Shaping a nanobody against an archaeal nucleotidyl transferase domain

A valine, branched and hydrophobic, sits in a loop one place from the end of the target chain. The target is a polymerase nucleotidyl transferase domain-containing protein from Archaea, and the binder is a nanobody. All structures and binding effects here are computed, not measured in a laboratory.

Target sequence: MEKRIRSSGRCFKLTDIHFKKPLTSDPIKDIIKELKSGLEKKYGSQLKSILLFGSYARGEETEDSDIDIAVILEDFDHACTEIERTGDIVSSLSLKFDTLISLVPIKEKDWLERKTTLISNIKRDGVVG

Starting binder: QVQLVESGGGLVQAGGSLRLSCAASGRTDEIRMMGWFRQAPGKEREFVAAIRWFGGNTYYADSVKGRFTISRDNAKNTVYLQMNSLKPEDTAVYYCAAALQVRFDYDDEKYYAYWGQGTQVTVSS

The two are predicted to dock like this:
Amino acid sequence: MEKRIRSSGRCFKLTDIHFKKPLTSDPIKDIIKELKSGLEKKYGSQLKSILLFGSYARGEETEDSDIDIAVILEDFDHACTEIERTGDIVSSLSLKFDTLISLVPIKEKDWLERKTTLISNIKRDGVVG
Amino acid sequence: QVQLVESGGGLVQAGGSLRLSCAASGRTDEIRMMGWFRQAPGKEREFVAAIRWFGGNTYYADSVKGRFTISRDNAKNTVYLQMNSLKPEDTAVYYCAAALQVRFDYDDEKYYAYWGQGTQVTVSS
Repeated sequence: MEKRIRSSGRCFKLTDIHFKKPLTSDPIKDIIKELKSGLEKKYGSQLKSILLFGSYARGEETEDSDIDIAVILEDFDHACTEIERTGDIVSSLSLKFDTLISLVPIKEKDWLERKTTLISNIKRDGVVG
Repeated sequence: QVQLVESGGGLVQAGGSLRLSCAASGRTDEIRMMGWFRQAPGKEREFVAAIRWFGGNTYYADSVKGRFTISRDNAKNTVYLQMNSLKPEDTAVYYCAAALQVRFDYDDEKYYAYWGQGTQVTVSS
């Protein structure tokens, strides 16, 4: 059943709300490979590692789950600046694979030295790309 | 430190079954992934199967899918490889390995930090 919504004088089709199927491990591996390649081009040696974490890393994903990626960078001033800087890569991959990708920048020093709940969980459950 | 000890190897006729065990001891709380590799005479060591220590996801080489099953018993810190429908080409020394991180390149032996001594599996025609 399709519904149409008008926006800015144009009609859009809405499909019925239904859950998205979680990605299989093979498509996730492809996403990680392409994401790493794009980030390497953008950051060079500043990129230290990327890790899948969250529900996809634990096998607990649902239709509403984001693919959560920790991005370990040598350093940065503001996380939202780095999120904006990577937005083109994330949007392109999200469209290509029909999924939601969420990046979390983490400073290498914090990754090595801090025991926040987030960092501890990623070290426990994360999958290194 | 982690120590790994394989057992259960032996001689079996083609079409038969064999079950390998790998018992882990020492600092086992740091294990994240366990795997089986094998090396036939004159060949490079190759990936067979792996299992996440937590969550239980399993991975197999194409050559063994549908015939081999990896499983674990975390209470005993032990991983098993059930090998069914064995073929002469499965003849090899089978090695248990442990990794301290889960990685997407789970079939690359360089990321496994600890290794057992190996157990011989011989499949006669």

Numbering runs sequentially along each chain rather than following an antibody scheme. Every change is in the binder, and each variant is compared with the reference, the best design so far. The first reference is the starting binder, which cannot be placed reliably on the target.

Q: Suppose V102P and R103Y are introduced into CDR3, where neither old residue has a known contact. What happens to binding?

A: It is predicted to weaken. The variant has no dependable placement either, so contacts cannot explain the loss.

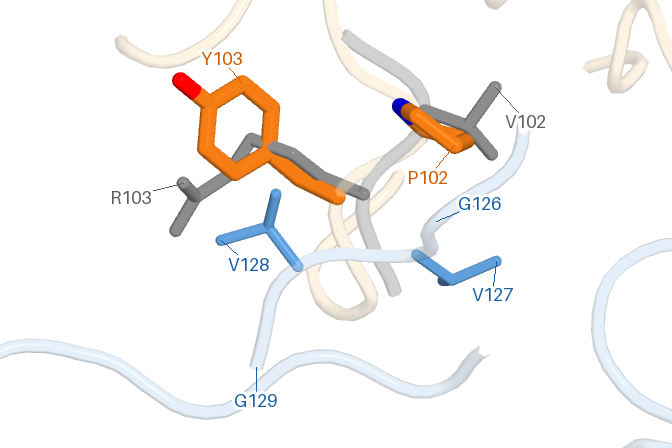
V102P and R103Y near target G126 to G129, with old side chains gray, new ones orange and target residues blue. Throughout, dashed lines are the polar contacts of just the one model drawn; the description keeps to bonds found in a majority of the models.

Q: How would F54Y in CDR2 and F104L in CDR3, replacing phenylalanines with no established partners, alter the interaction?

A: Predicted binding stays about the same, and so does the reference. With the pose still unresolved, the tie says little about either position.

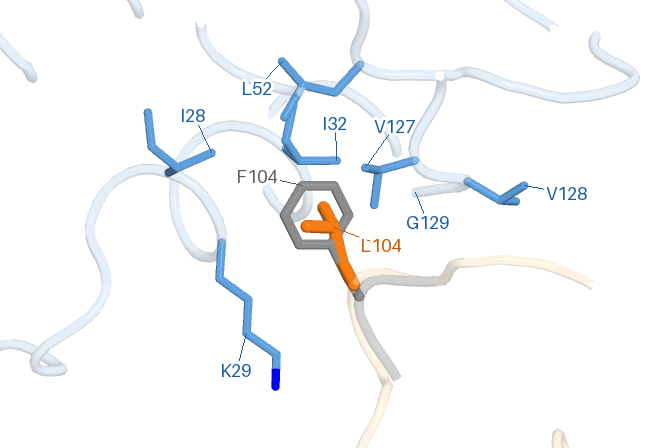
F104L with target I28, K29, I32, L52 and V127 to G129.

Q: R32 in CDR1 and Q101 in CDR3 also lack known contacts. Does a variant with R32N and Q101H bind less or more avidly?

A: Less avidly, by prediction. A positive charge is gone, but no trustworthy pose shows whether that matters.

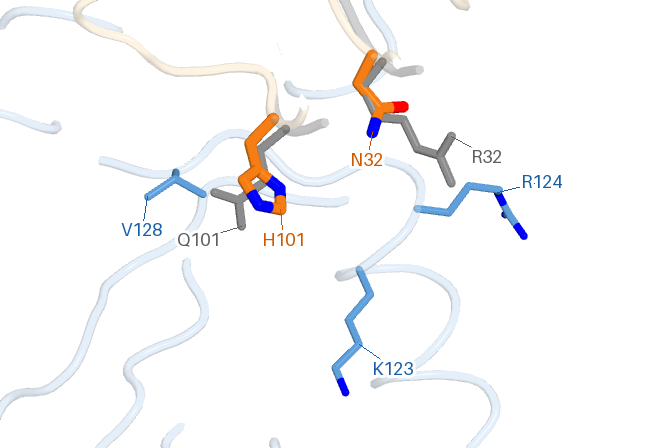
R32N and Q101H with target K123, R124 and V128.

Q: True or false: R32K, F54Y and R103Y, all at positions without established contacts, together outperform the reference.

A: True in the model, and this becomes the reference. A credible pose appears, with binder Y103 against target V128, K32 grazing target K123 and R124, and Y54 making no lasting contact. A ring plausibly suits valine better than a charged group does, though R103Y also appeared in a losing variant and cannot take sole credit.

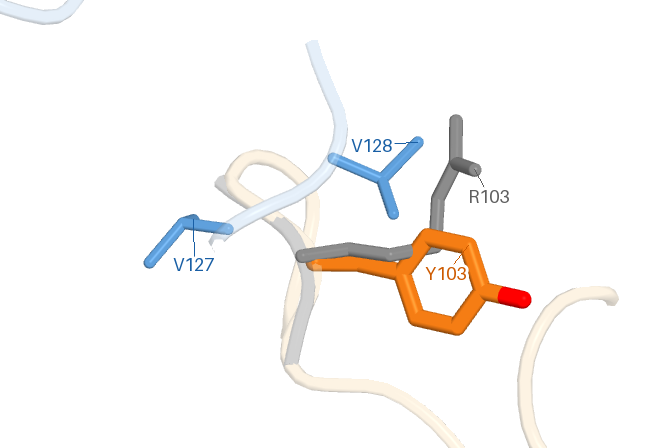
R103Y with target V127 and V128, the earlier binder overlaid on the variant's pose.

Q: Binder R52 in CDR2 hydrogen-bonds to the backbone of target A57, while Y106 in CDR3 has no regular partner. Do R52H and Y106K make the binder less effective?

A: Yes, far less in the prediction, and the pose becomes uncertain. Histidine may be too short to replace arginine's hydrogen bond, although Y106K could also contribute.

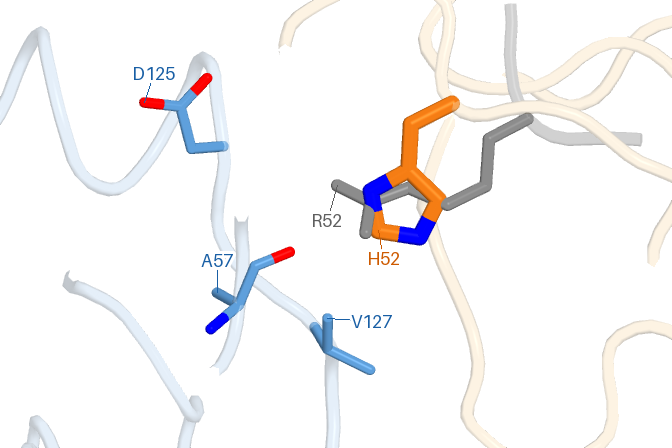
R52H with target A57, D125 and V127.

Q: Binder F104 nestles among target I28, K29, I32, L52 and V127, and forms a backbone hydrogen bond with V128. Binder D107 in CDR3 holds no contact. How would F104Y and D107E affect engagement?

A: Predicted engagement weakens sharply, leaving no reliable pose. Tyrosine's hydroxyl may fit poorly in this largely hydrophobic pocket, but its effect is not separated from that of D107E.

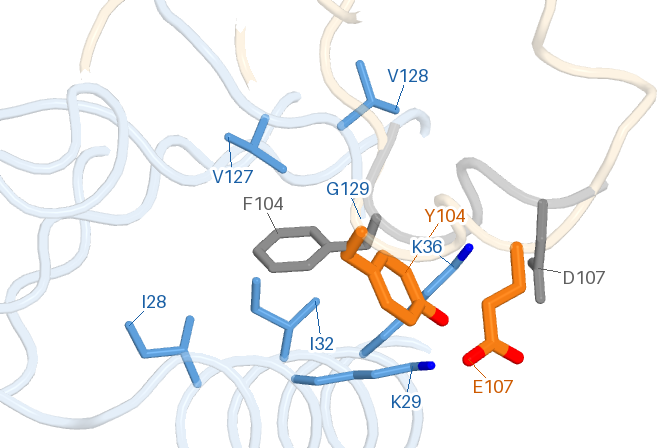
F104Y and D107E with target I28, K29, I32, K36 and V127 to G129.

Q: Binder Q101 rests on target V128, F104 fills its pocket, and Y106 has no partner. Suppose Q101L, F104S and Y106F are introduced. What happens?

A: Binding is expected to weaken, and the placement is again lost. A small, polar serine would leave the pocket mostly empty, which is a plausible cause among the three changes.

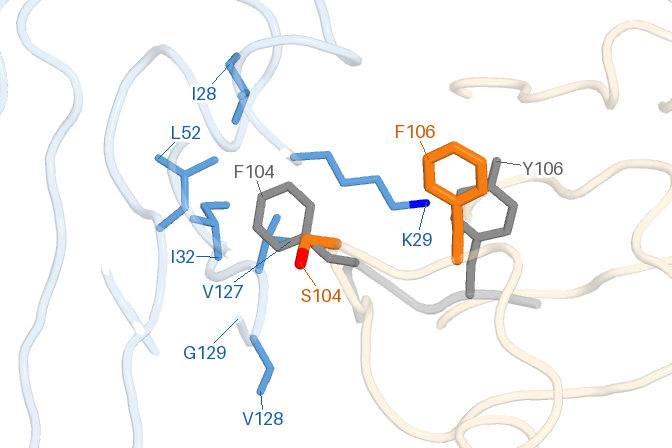
F104S and Y106F with target I28, K29, I32, L52 and V127 to G129.

Q: Binder K32 only brushes target K123 and R124, and G55 in CDR2 makes no steady contact. How would K32R and G55V alter the interaction?

A: They strengthen it in the model, and both are carried forward. The restored R32 hydrogen-bonds to the backbone of target K123, and V55 lies against target D125. As the pose shifts, binder R52 bonds to the D125 backbone, Y54 meets target R124, and F104 trades its hydrogen bond with V128 for packing. Arginine's reach and valine's added surface may both help secure this loop.

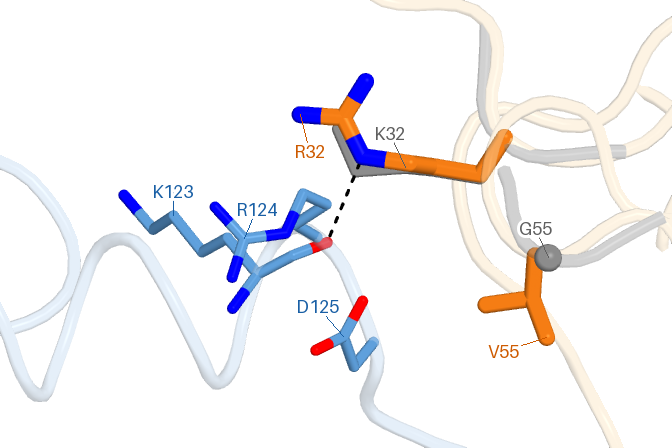
K32R and G55V with target K123, R124 and D125, the earlier binder overlaid on the variant's pose.

Q: Binder Y54 leans on target R124, and Y103 on target V128. Does a variant with Y54I and Y103F bind less or more avidly?

A: Less avidly, the prediction says. Both new residues keep those partners, but the pose moves and binder R32 loses its bond to target K123. The tyrosines may help position the binder in a way that purely hydrophobic replacements do not.

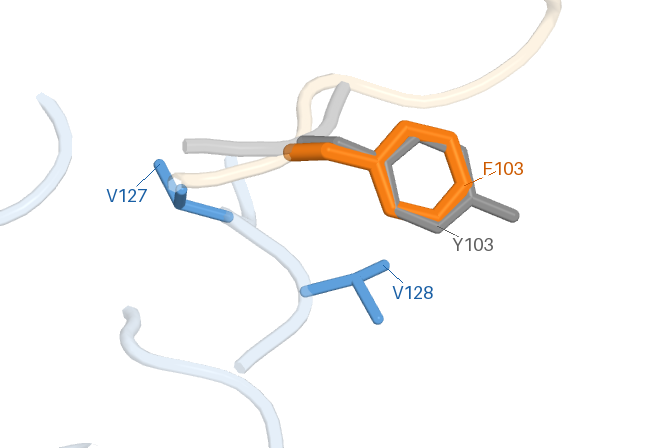
Y103F with target V127 and V128.

Q: Binder N57 in CDR2 has no lasting contact, and Q101 sits against target V128. True or false: N57L with Q101E outperforms the reference.

A: True, as computed, making this the new reference. In an adjusted pose, binder L57 lightly touches target A57, R58 and G59, while E101 stays on V128. Leucine may add a little buried surface, but these contacts do not clearly explain the gain.

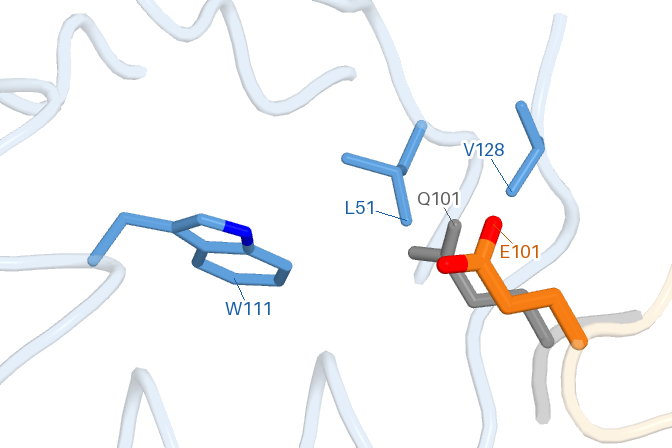
Q101E with target L51, W111 and V128.

Q: Binder V102 touches target V127 and makes a backbone hydrogen bond with V128. F104's pocket now includes target V128 and G129. Do V102Y and F104L make the binder less effective?

A: Yes, predicted binding falls steeply. Y102 keeps the valine's contacts, and L104 gains a backbone bond with V128, but it loses its packing against target I28, L52, V127 and V128. The pose shifts, removing binder R32's bond to K123, R52's bond to D125 and Y54's contact with R124. Binder L57 settles on target G59, and binder D105 and D107 form salt bridges with target K33 and K29, respectively. These additions apparently cannot offset a poorly filled pocket and a loosened loop.

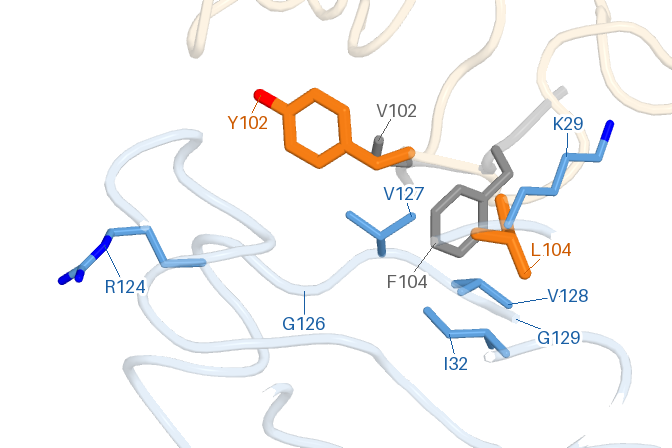
F104L and V102Y with target K29, I32, R124 and G126 to G129.

Q: Binder R32 bonds to the target K123 backbone and lies along R124, while Y103 covers target V128. How would R32A and Y103H affect engagement?

A: Modelled engagement weakens. H103 still meets V128, but A32 loses steady contact with the target. The missing arginine bond is a likely cause, though the smaller ring may matter too.

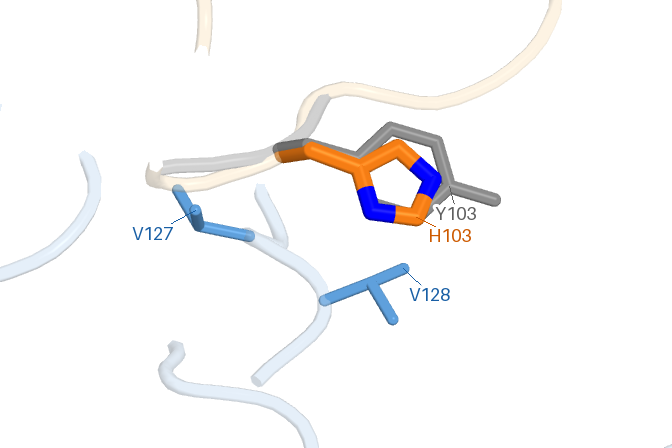
Y103H with target V127 and V128.

Q: Suppose Y54N and Y103D replace the tyrosines against target R124 and V128. What happens to binding?

A: It is predicted to weaken greatly. Binder N54 keeps contact with R124 and adds a bond to its backbone, and L57 settles on target G59. D103, however, only skims target V127 and V128. A short, charged side chain probably covers these valines badly.

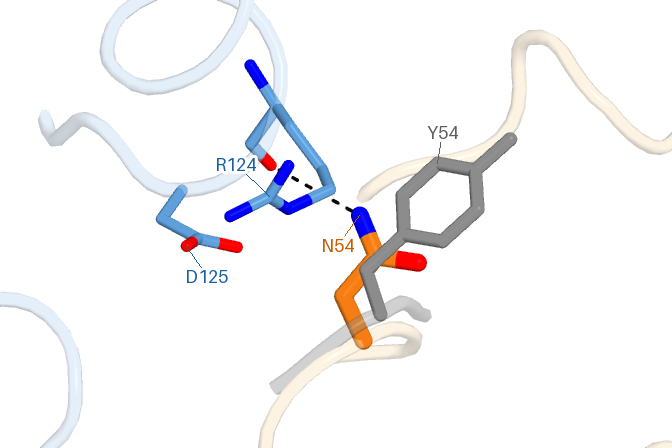
Y54N with target R124 and D125.

Q: Binder Y54 rests on target R124, and L57 grazes target A57, R58 and G59. How would Y54E and L57Y alter the interaction?

A: They weaken it severely in the model, and no reliable pose remains. Glutamate might seem a natural partner for arginine, but the ring's broad face may matter more, or Y57 may be too bulky.

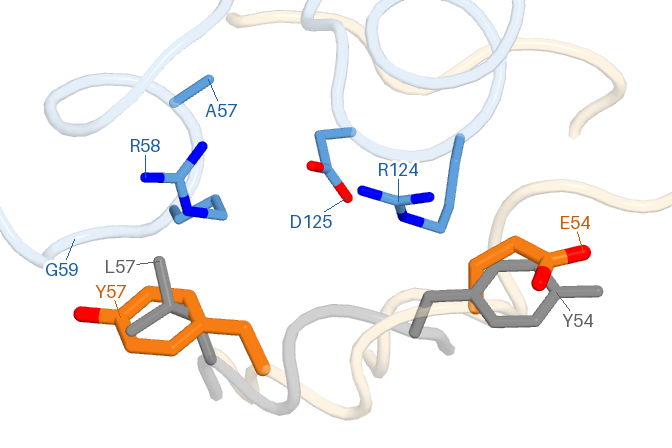
L57Y and Y54E with target A57, R58, G59, R124 and D125.

Q: Binder V102 lies along target V127 and V128, and F104 occupies the pocket. Does a variant with V102Y and F104G bind less or more avidly?

A: Far less avidly, by prediction, and it cannot be placed with confidence. Glycine leaves nothing to fill the pocket. V102Y is shared with the earlier F104L variant that fell steeply, so it may also be costly.

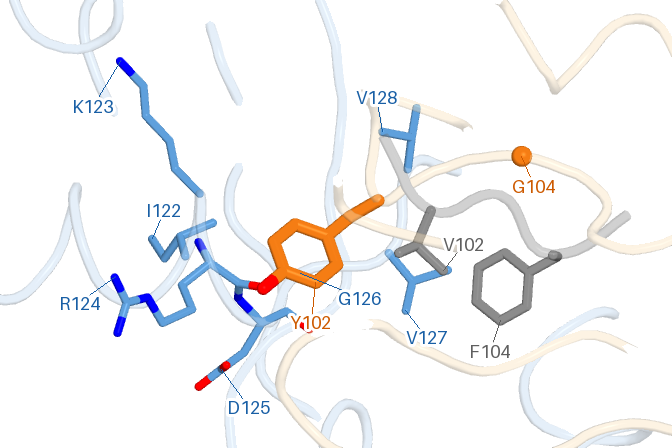
F104G and V102Y with target I122 to V128, the variant overlaid on the reference's pose.

Q: Neither binder G56 in CDR2 nor D107 makes steady contact. True or false: G56D with D107Y outperforms the reference.

A: True in the prediction, and both changes are kept. D56 stays clear of the target and Y107 just reaches target K29, so direct contacts leave the gain largely unexplained.

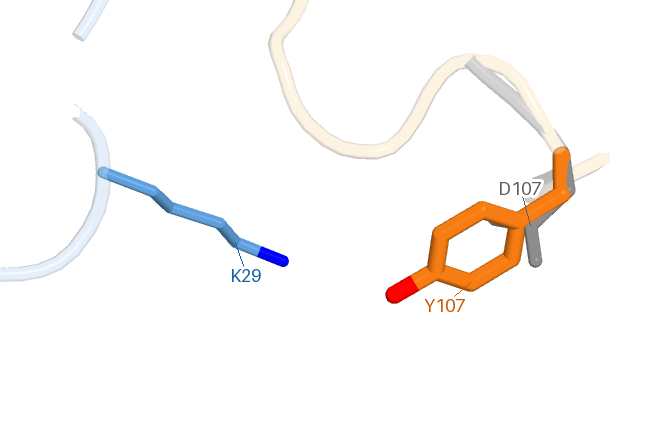
D107Y with target K29.

That variant is the best overall, with a confidently modelled interface and far better predicted binding than the start. It carries F54Y, G55V, G56D, N57L, Q101E, R103Y and D107Y.

Final binder: QVQLVESGGGLVQAGGSLRLSCAASGRTDEIRMMGWFRQAPGKEREFVAAIRWYVDLTYYADSVKGRFTISRDNAKNTVYLQMNSLKPEDTAVYYCAAALEVYFDYYDEKYYAYWGQGTQVTVSS

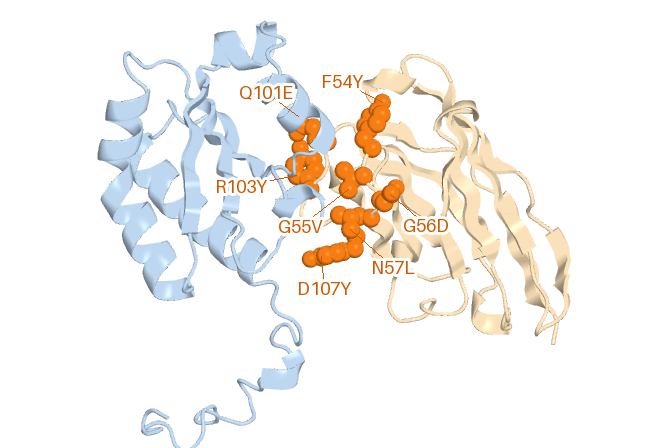
The final complex, with the target pale blue, the binder pale orange and side chains that differ from the start as orange spheres.

What does this target want? The predictions favor phenylalanine at binder position 104, filling the pocket of target I28, K29, I32, L52 and V127 to G129. Beside it, they favor valine at 102, bonded backbone to backbone with target V128, and tyrosine at 103 over that same valine. In the final model, binder E101 also touches V128, and D105 forms a salt bridge with target K29.

They also favor arginines at binder positions 32 and 52, the first bonding to the backbone of target K123 and the second to those of target A57 and D125. In CDR2, the preferred design sets a tyrosine at 54 against target R124, a valine at 55 against R58 and D125, and a leucine at 57 against G59.

The predictions argue against shrinking F104 or making it polar, shortening either arginine, replacing the tyrosines at 54 and 103, or putting proline or a large ring at 102. New salt bridges or hydrogen bonds do not appear to compensate for lost packing. Because every variant combines changes, these preferences are inferences rather than isolated effects.